# Substitutions in a nanobody against the Sin1 CRIM domain

The target is the CRIM domain of Sin1, a subunit of target of rapamycin complex 2 in *Schizosaccharomyces pombe*.

Target sequence: TSALRALLEHKENSSQNGPLAENFATFSGHAESNALRLNIYFPSSESPSKPLFVELRKNVLVSEAIGYILLQYVNQQLVPPIEDEAQNPNYWNLRIVEDDGELDEDFPALDRVGPLSKFGFDAFALVKATPAQIKENQ

Starting nanobody, numbered sequentially along the chain: QVQLVESGGGLVQPGGSLRLSCAASGFKFKYALMTWVRQAPGKGPEWIADISGSGKTRRDDSTKGRFTISRDNAKNTLYLQMTSLKPEDTALYYCTADVISPSYSGSLEEYRGPGTQVTVSS

Modelled complex:
């Protein structure tokens, strides 16, 4: 139990003090009345039809939102855990979803420099980028 | 091919009401963020309100309680209901649409209509 407790504390401390938290926690909209309030689906998770509710600052870019969403995935300990290398926004894209959380194949991944609020959706999916997309995202 | 055409403007007395319409064509209306903007002569554009495809609205505090944005996705039409109009509401009112490009970049393309004049005067 001691070793388990230490592991949990280390994981939480790394998440809170790690690169994701340092770079992206600032985009939280939790205390803002005009926050973007979104449901995010994770097709690569063990519960792909179950969204995570997130609140983001109104003026975030897609790229900034991706980092914050990754932080929430890690902090909420969703499964499977994302490996350290993939805890990098460039390994992921946001996509439009249908009402049931399935990807809307009519739309490509969102432009990362676009302001998220202007896409006009209340839900998105965080999807793994292909190797070519990872290179393009950098 | 994208078209946005506003209507419903005109001359109205202070305290009066108007309902503006914005008829849209040439894109998938229900997937676009629709926005009302106004611009008085000699001033910059002023964002009023926007509404998502699902009907979620955001609006500026300065017109809170007097202006209501809505949309009818079956008719491809955006609306702005204005009440308790004041002389300072005099402006050209136009709609914009932020549309996800069908191109491969997933970028936004913004379209705007020519506007409809609202004049509030005794």
């Amino acid at each position: 139990t001691s070793a388990l407790r230490a592991l949990l504390e280390h994981k939480e401390n790394s998440s809170q003090n790690g690169p994701l938290a340092e770079n992206f926690a600032t985009f939280s909209g939790h205390a803002e009345s005009n926050a973007l309030r979104l449901n995010i689906y994770f097709p690569s998770s063990e519960s792909p039809s179950k969204p995570l509710f997130v609140e983001l600052r109104k003026n975030v870019l897609v790229s900034e939102a991706i980092g914050y969403i990754l932080l929430q995935y890690v902090n909420q300990q969703l499964v499977p855990p994302i490996e350290d290398e993939a805890q990098n926004p460039n390994y992921w894209n946001l996509r439009i979803v249908e009402d049931d959380g399935e990807l809307d194949e009519d739309f490509p991944a969102l432009d990362r420099v676009g302001p998220l609020s202007k896409f006009g959706f209340d839900a998105f999916a965080l999807v793994k980028a292909t190797p070519a997309q990872i290179k393009e995202n950098q | 091919q994208v078209q946005l055409v506003e209507s419903g403007g005109g001359l109205v007395q202070p305290g009066g009401s108007l309902r503006l319409s914005c008829a849209a064509s040439g894109f998938k209306f229900k997937y676009a963020l629709m926005t009302w903007v106004r611009q008085a002569p000699g001033k910059g554009p002023e964002w009023i309100a926007d509404i998502s495809g699902s009907g979620k609205t955001r609006r500026d505090d300065s017109t809170k309680g007097r202006f209501t944005i809505s949309r009818d996705n079956a008719k491809n039409t955006l609306y702005l209901q204005m009440t308790s109009l004041k002389p300072e509401d005099t402006a050209l009112y136009y709609c914009t649409a932020d549309v996800i490009s069908p191109s491969y970049s997933g970028s936004l393309e913004e379209y705007r209509g020519p506007g409809t004049q609202v004049t509030v005067s005794s």

All structures and binding outcomes here come from computation, and none has been measured.

## S54H and R58N

Q: In the binder's CDR2, S54 hydrogen-bonds to target D122, and R58 to the backbone of target S117. What do S54H and R58N do?

A: They are predicted to be harmless, and the starting design remains the running best. Both bonds go, and the new residues only graze the target. A new salt bridge from binder D98 to target K118 may help compensate.

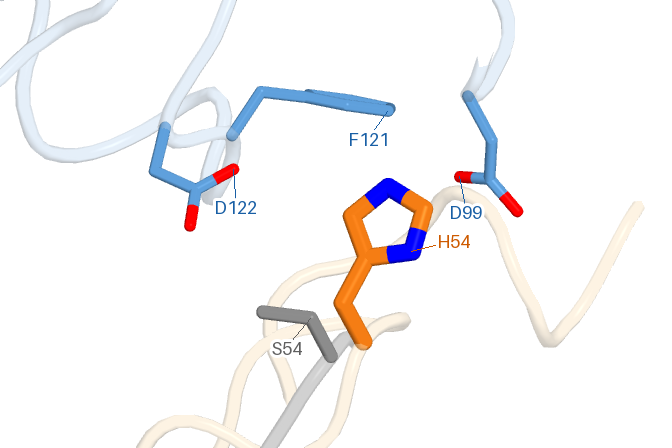
S54H near target D99, F121 and D122, with the old side chain gray, the new one orange and target residues blue. Each close-up shows one of several predicted models, with close polar atoms joined by dashes; some don't hold up in repeat predictions, and the text doesn't count them.

## R58D and D98P

Q: Binder R58 bonds to target S117, and D98 in CDR3 rests against target K118. How do R58D and D98P fare?

A: The predicted effect is slightly negative, so neither stays. Binder D58 forms a salt bridge with target K58, but P98 hardly reaches target K118. Removing an acid beside that lysine, or constraining the loop with proline, may outweigh the gain.

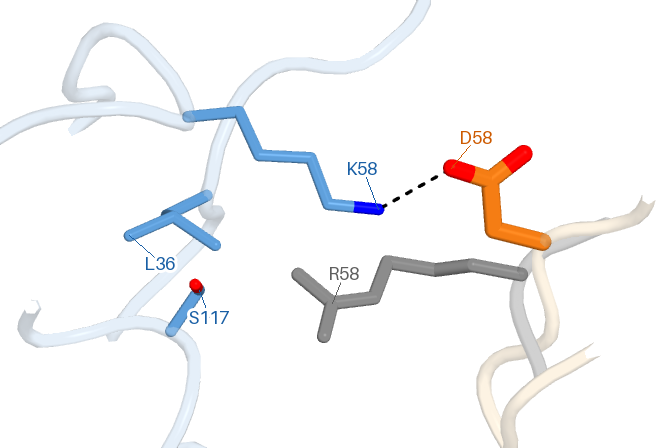
R58D with target L36, K58 and S117.

## L33T and R58Q

Q: L33 in CDR1 lies against target K118 and G120, while binder R58 bonds to target S117. What follows from L33T with R58Q?

A: This design is expected to be a weaker binder and is dropped. T33 hydrogen-bonds to the target's K118 backbone, and Q58 brushes target K58. The new bond may be poor compensation for leucine's nonpolar packing.

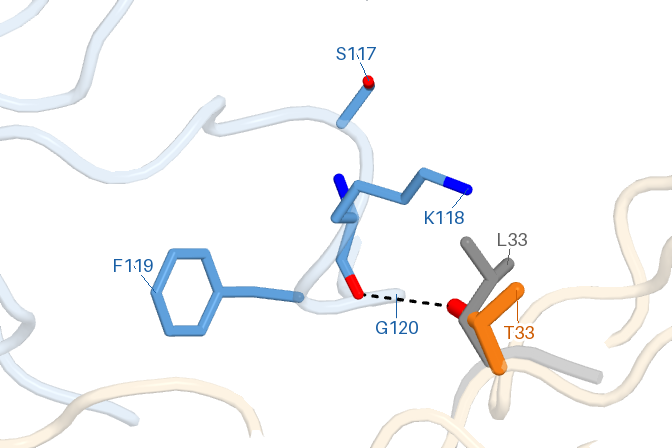
L33T with target S117, K118, F119 and G120.

## I100V and P102R

Q: In CDR3, I100 contacts the target's hydrophobic I96, F107, F119 and F121, while P102 has no lasting partner. What about I100V and P102R?

A: They are predicted to be helpful, and this design becomes the running best. V100 keeps all those contacts except F121. R102 lies along target D106 and F107, forming a salt bridge with D106. Wider contact or a loop freed of proline could be responsible, but neither substitution is tested alone.

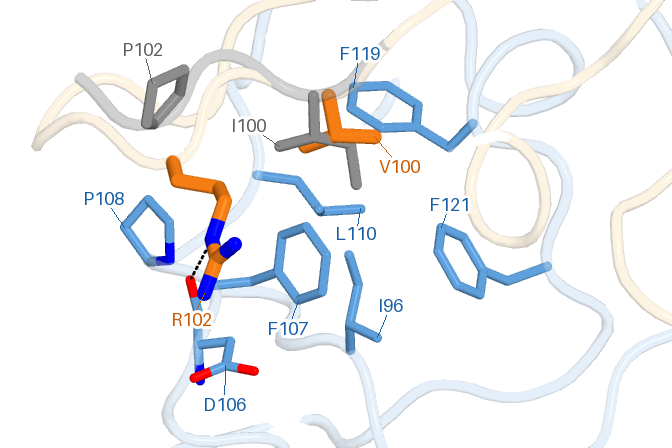
I100V and P102R with target I96, D106, F107, F119 and F121.

## R58T and Y104H

Q: Binder R58 bonds to target S117, and Y104 in CDR3 skims target P108. Do R58T and Y104H matter?

A: They are predicted to be tolerated, leaving the running best unchanged. T58 grazes target K58, and H104 still skims P108. Binder R102 loses its salt bridge, which suggests that this pairing is dispensable.

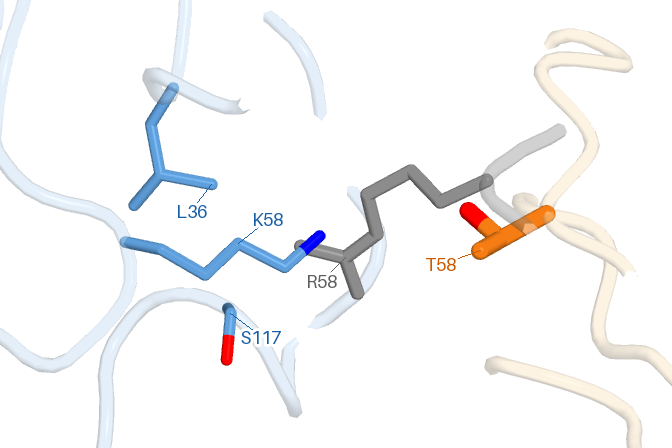
R58T with target L36, K58 and S117.

## R102Y and S103W

Q: Binder R102 engages target D106 and F107, while its neighbor S103 just reaches target P108. What happens with R102Y and S103W?

A: They are expected to hurt and are discarded. Y102 makes only glancing contact with target D106 and P108, and W103 finds no stable partner. Reduced packing may contribute, as may the lost salt bridge between binder E110 and target K118.

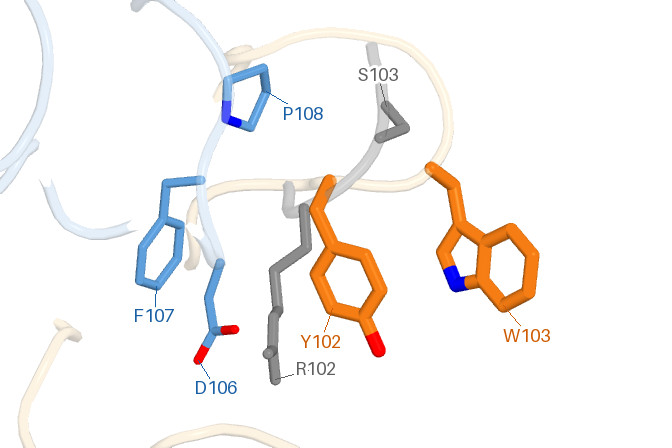
R102Y and S103W with target D106, F107 and P108.

## R102N and S103L

Q: Starting again with binder R102 on target D106 and F107, and S103 near target P108, how do R102N and S103L compare?

A: The predicted effect is negative, so the running best stands. N102 retains F107 but not D106, and L103 has no consistent contact. Binder L108 also leaves target P115, so the cost may lie in how the whole loop sits.

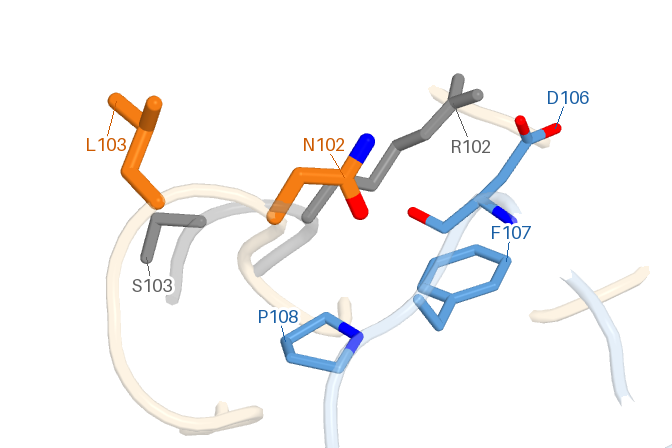
R102N and S103L with target D106, F107 and P108.

## R58L and R102E

Q: Binder R58 bonds to target S117, and R102 pairs with target D106 while touching F107. What comes of R58L and R102E?

A: They are predicted to be harmless but are not adopted. E102 keeps only the F107 contact. Target K58 gains a hydrogen bond to binder L58's backbone and a salt bridge with binder D50. These may offset the charge reversal, or the charge at binder position 102 may matter little.

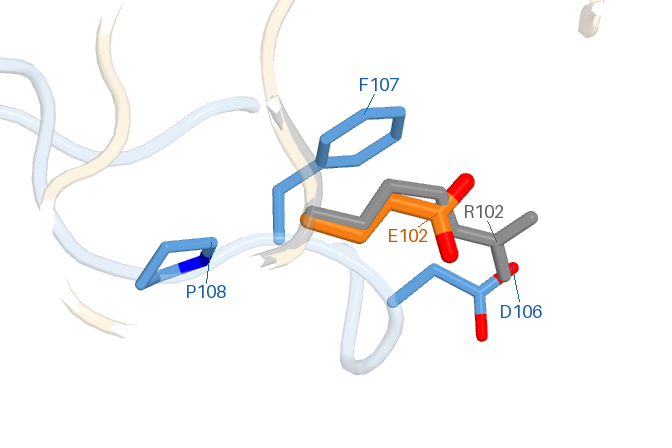
R102E with target D106, F107 and P108.

## R58A and E110Q

Q: Binder R58 bonds to target S117, and E110 in CDR3 forms a salt bridge with target K118. What is the effect of R58A and E110Q?

A: The predicted effect is neutral, and the running best holds. A58 and Q110 merely brush target K58 and K118, respectively, so neither original interaction seems essential.

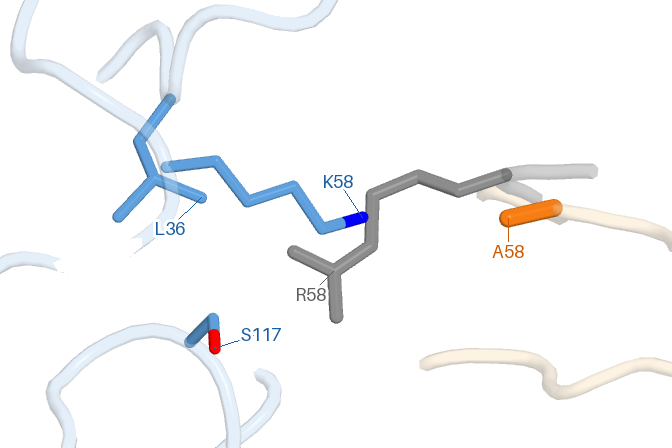
R58A with target L36, K58 and S117.

## Y31Q and G53S

Q: Y31 in CDR1 sits against target F107 and F121, and G53 in CDR2 grazes target G120. How do Y31Q and G53S perform?

A: They are predicted to be damaging and are left behind. Q31 contacts target I96 and F107 and hydrogen-bonds to target D104 and the V97 backbone, while S53 meets target F121. Polar side chains may be a poor replacement for an aromatic ring between phenylalanines.

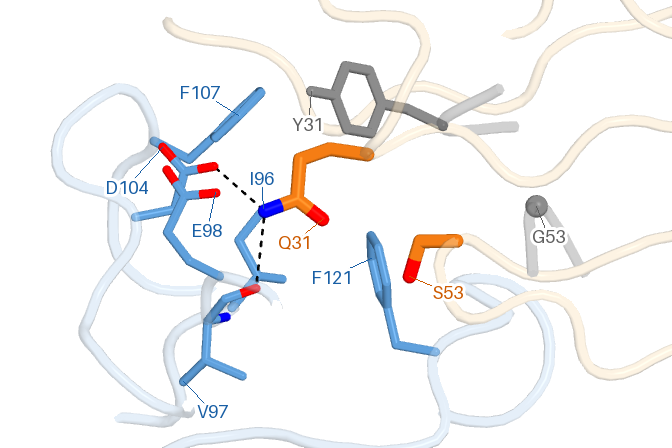
Y31Q and G53S with target I96, V97, D104, F107 and F121.

## L33Y and S52W

Q: Binder L33 touches target K118 and G120, and S52 in CDR2 also touches G120. Where do L33Y and S52W lead?

A: To an expected weaker binder, which is set aside. Y33 keeps only K118, while W52 spreads across target L36, S117, G120, F121 and D122 and bonds to the S117 backbone. Two large rings may crowd this stretch despite the extra contacts.

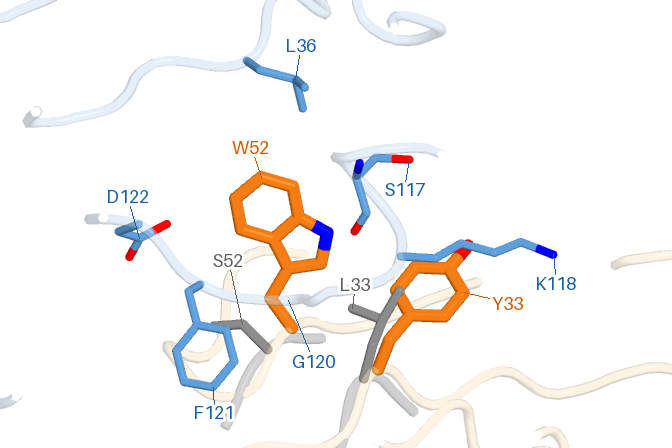
S52W and L33Y with target L36, S117, K118, G120, F121 and D122.

## S103Y and S105T

Q: In CDR3, S103 lightly touches target P108, and S105 skims target A109, L110 and D111. What do S103Y and S105T bring?

A: They are predicted to be advantageous and join the running best. T105 settles against target D111, and binder G106 gains a backbone bond with target A109. Threonine's branching may steady the loop. Y103 has no lasting contact, so any contribution from it is unexplained.

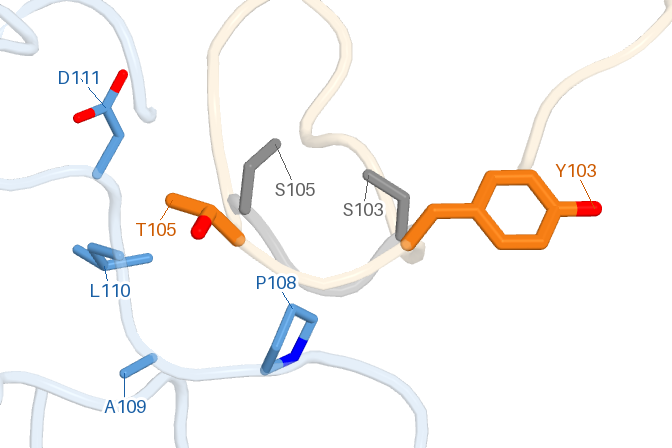
S105T and S103Y with target P108, A109, L110 and D111.

## S52N and Y104G

Q: Binder S52 rests on target G120, and Y104 grazes target P108. How does the design respond to S52N and Y104G?

A: They are expected to help slightly and are carried forward. N52 keeps G120 and hydrogen-bonds to target D122, which loses its salt bridge with binder K56. The amide may suit this acidic partner. G104 still only grazes P108.

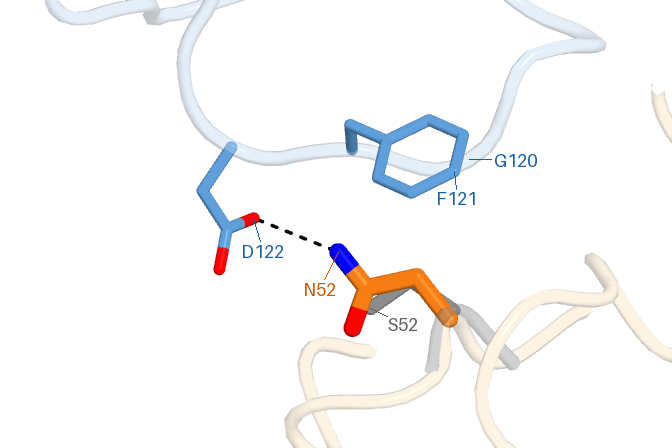
S52N with target G120, F121 and D122.

## G104W and G106Y

Q: Binder G104 skims target P108, and G106 bonds backbone to backbone with target D111. What results from G104W and G106Y?

A: They are predicted to be very harmful and are rejected. W104 remains peripheral, while Y106 presses into target I96, F107, P108, L110, F119 and F121. Binder N52, S54 and K56 lose their hydrogen bonds to the target, suggesting that the bulk shifts CDR2 out of place.

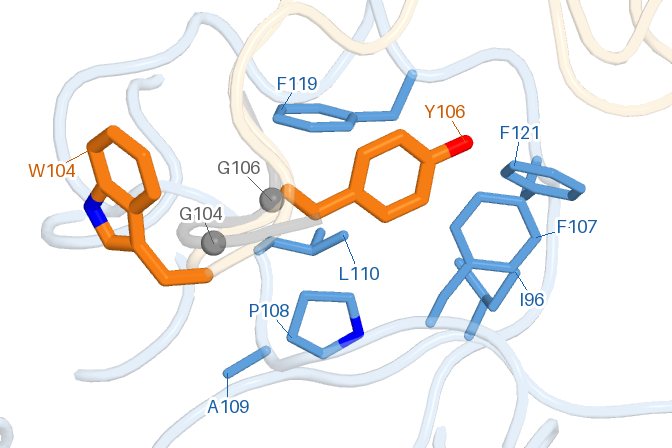
G106Y and G104W with target I96, F107, P108, L110, F119 and F121.

## G106T and L108I

Q: Binder G106 bonds to target D111, and L108, also in CDR3, contacts target P115, K118 and F119. What about G106T with L108I?

A: They are predicted to be tolerated, without displacing the running best. T106 bonds to the target backbone at P108, A109 and D111 and touches L110 and F119. However, I108 loses target P115 and binder V100 loses target I96, so gains and losses may cancel.

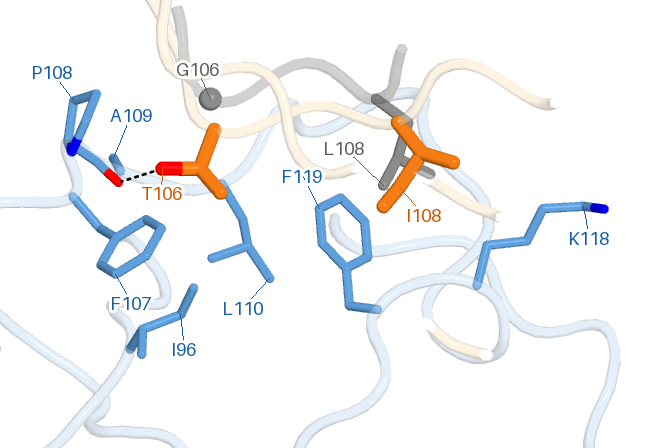
G106T and L108I with target P108, A109, L110, K118 and F119.

## The final design and what the target favors

The overall best carries S52N, I100V, P102R, S103Y, Y104G and S105T. It is expected to be a far stronger binder than the start, and its interface is modelled with confidence.

Final sequence: QVQLVESGGGLVQPGGSLRLSCAASGFKFKYALMTWVRQAPGKGPEWIADINGSGKTRRDDSTKGRFTISRDNAKNTLYLQMTSLKPEDTALYYCTADVVSRYGTGSLEEYRGPGTQVTVSS

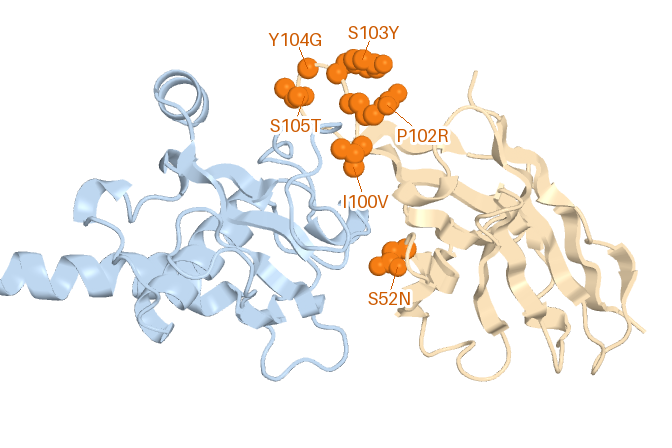
The final complex, with the target pale blue, the binder pale orange and side chains that differ from the start as orange spheres.

The predictions favor covering the target's I96, F107, F119 and F121 with an aromatic residue at binder position 31 and aliphatic ones at 100 and 108. Leucine at 33 suits target K118 and G120, and small hydrogen-bonding side chains at 52 and 54 suit target D122.

In CDR3, they favor R102 against target D106 and F107, though its charge appears optional, and the Y103 and T105 pair. Glycine or threonine at 106 preserves backbone pairing with target D111. Binder position 58 accepts varied side chains.

Because substitutions come in pairs, individual blame is uncertain, but the predictions disfavor designs with small polar residues at binder positions 31 or 33, or large rings at 33, 52 or 106, even when they add contacts.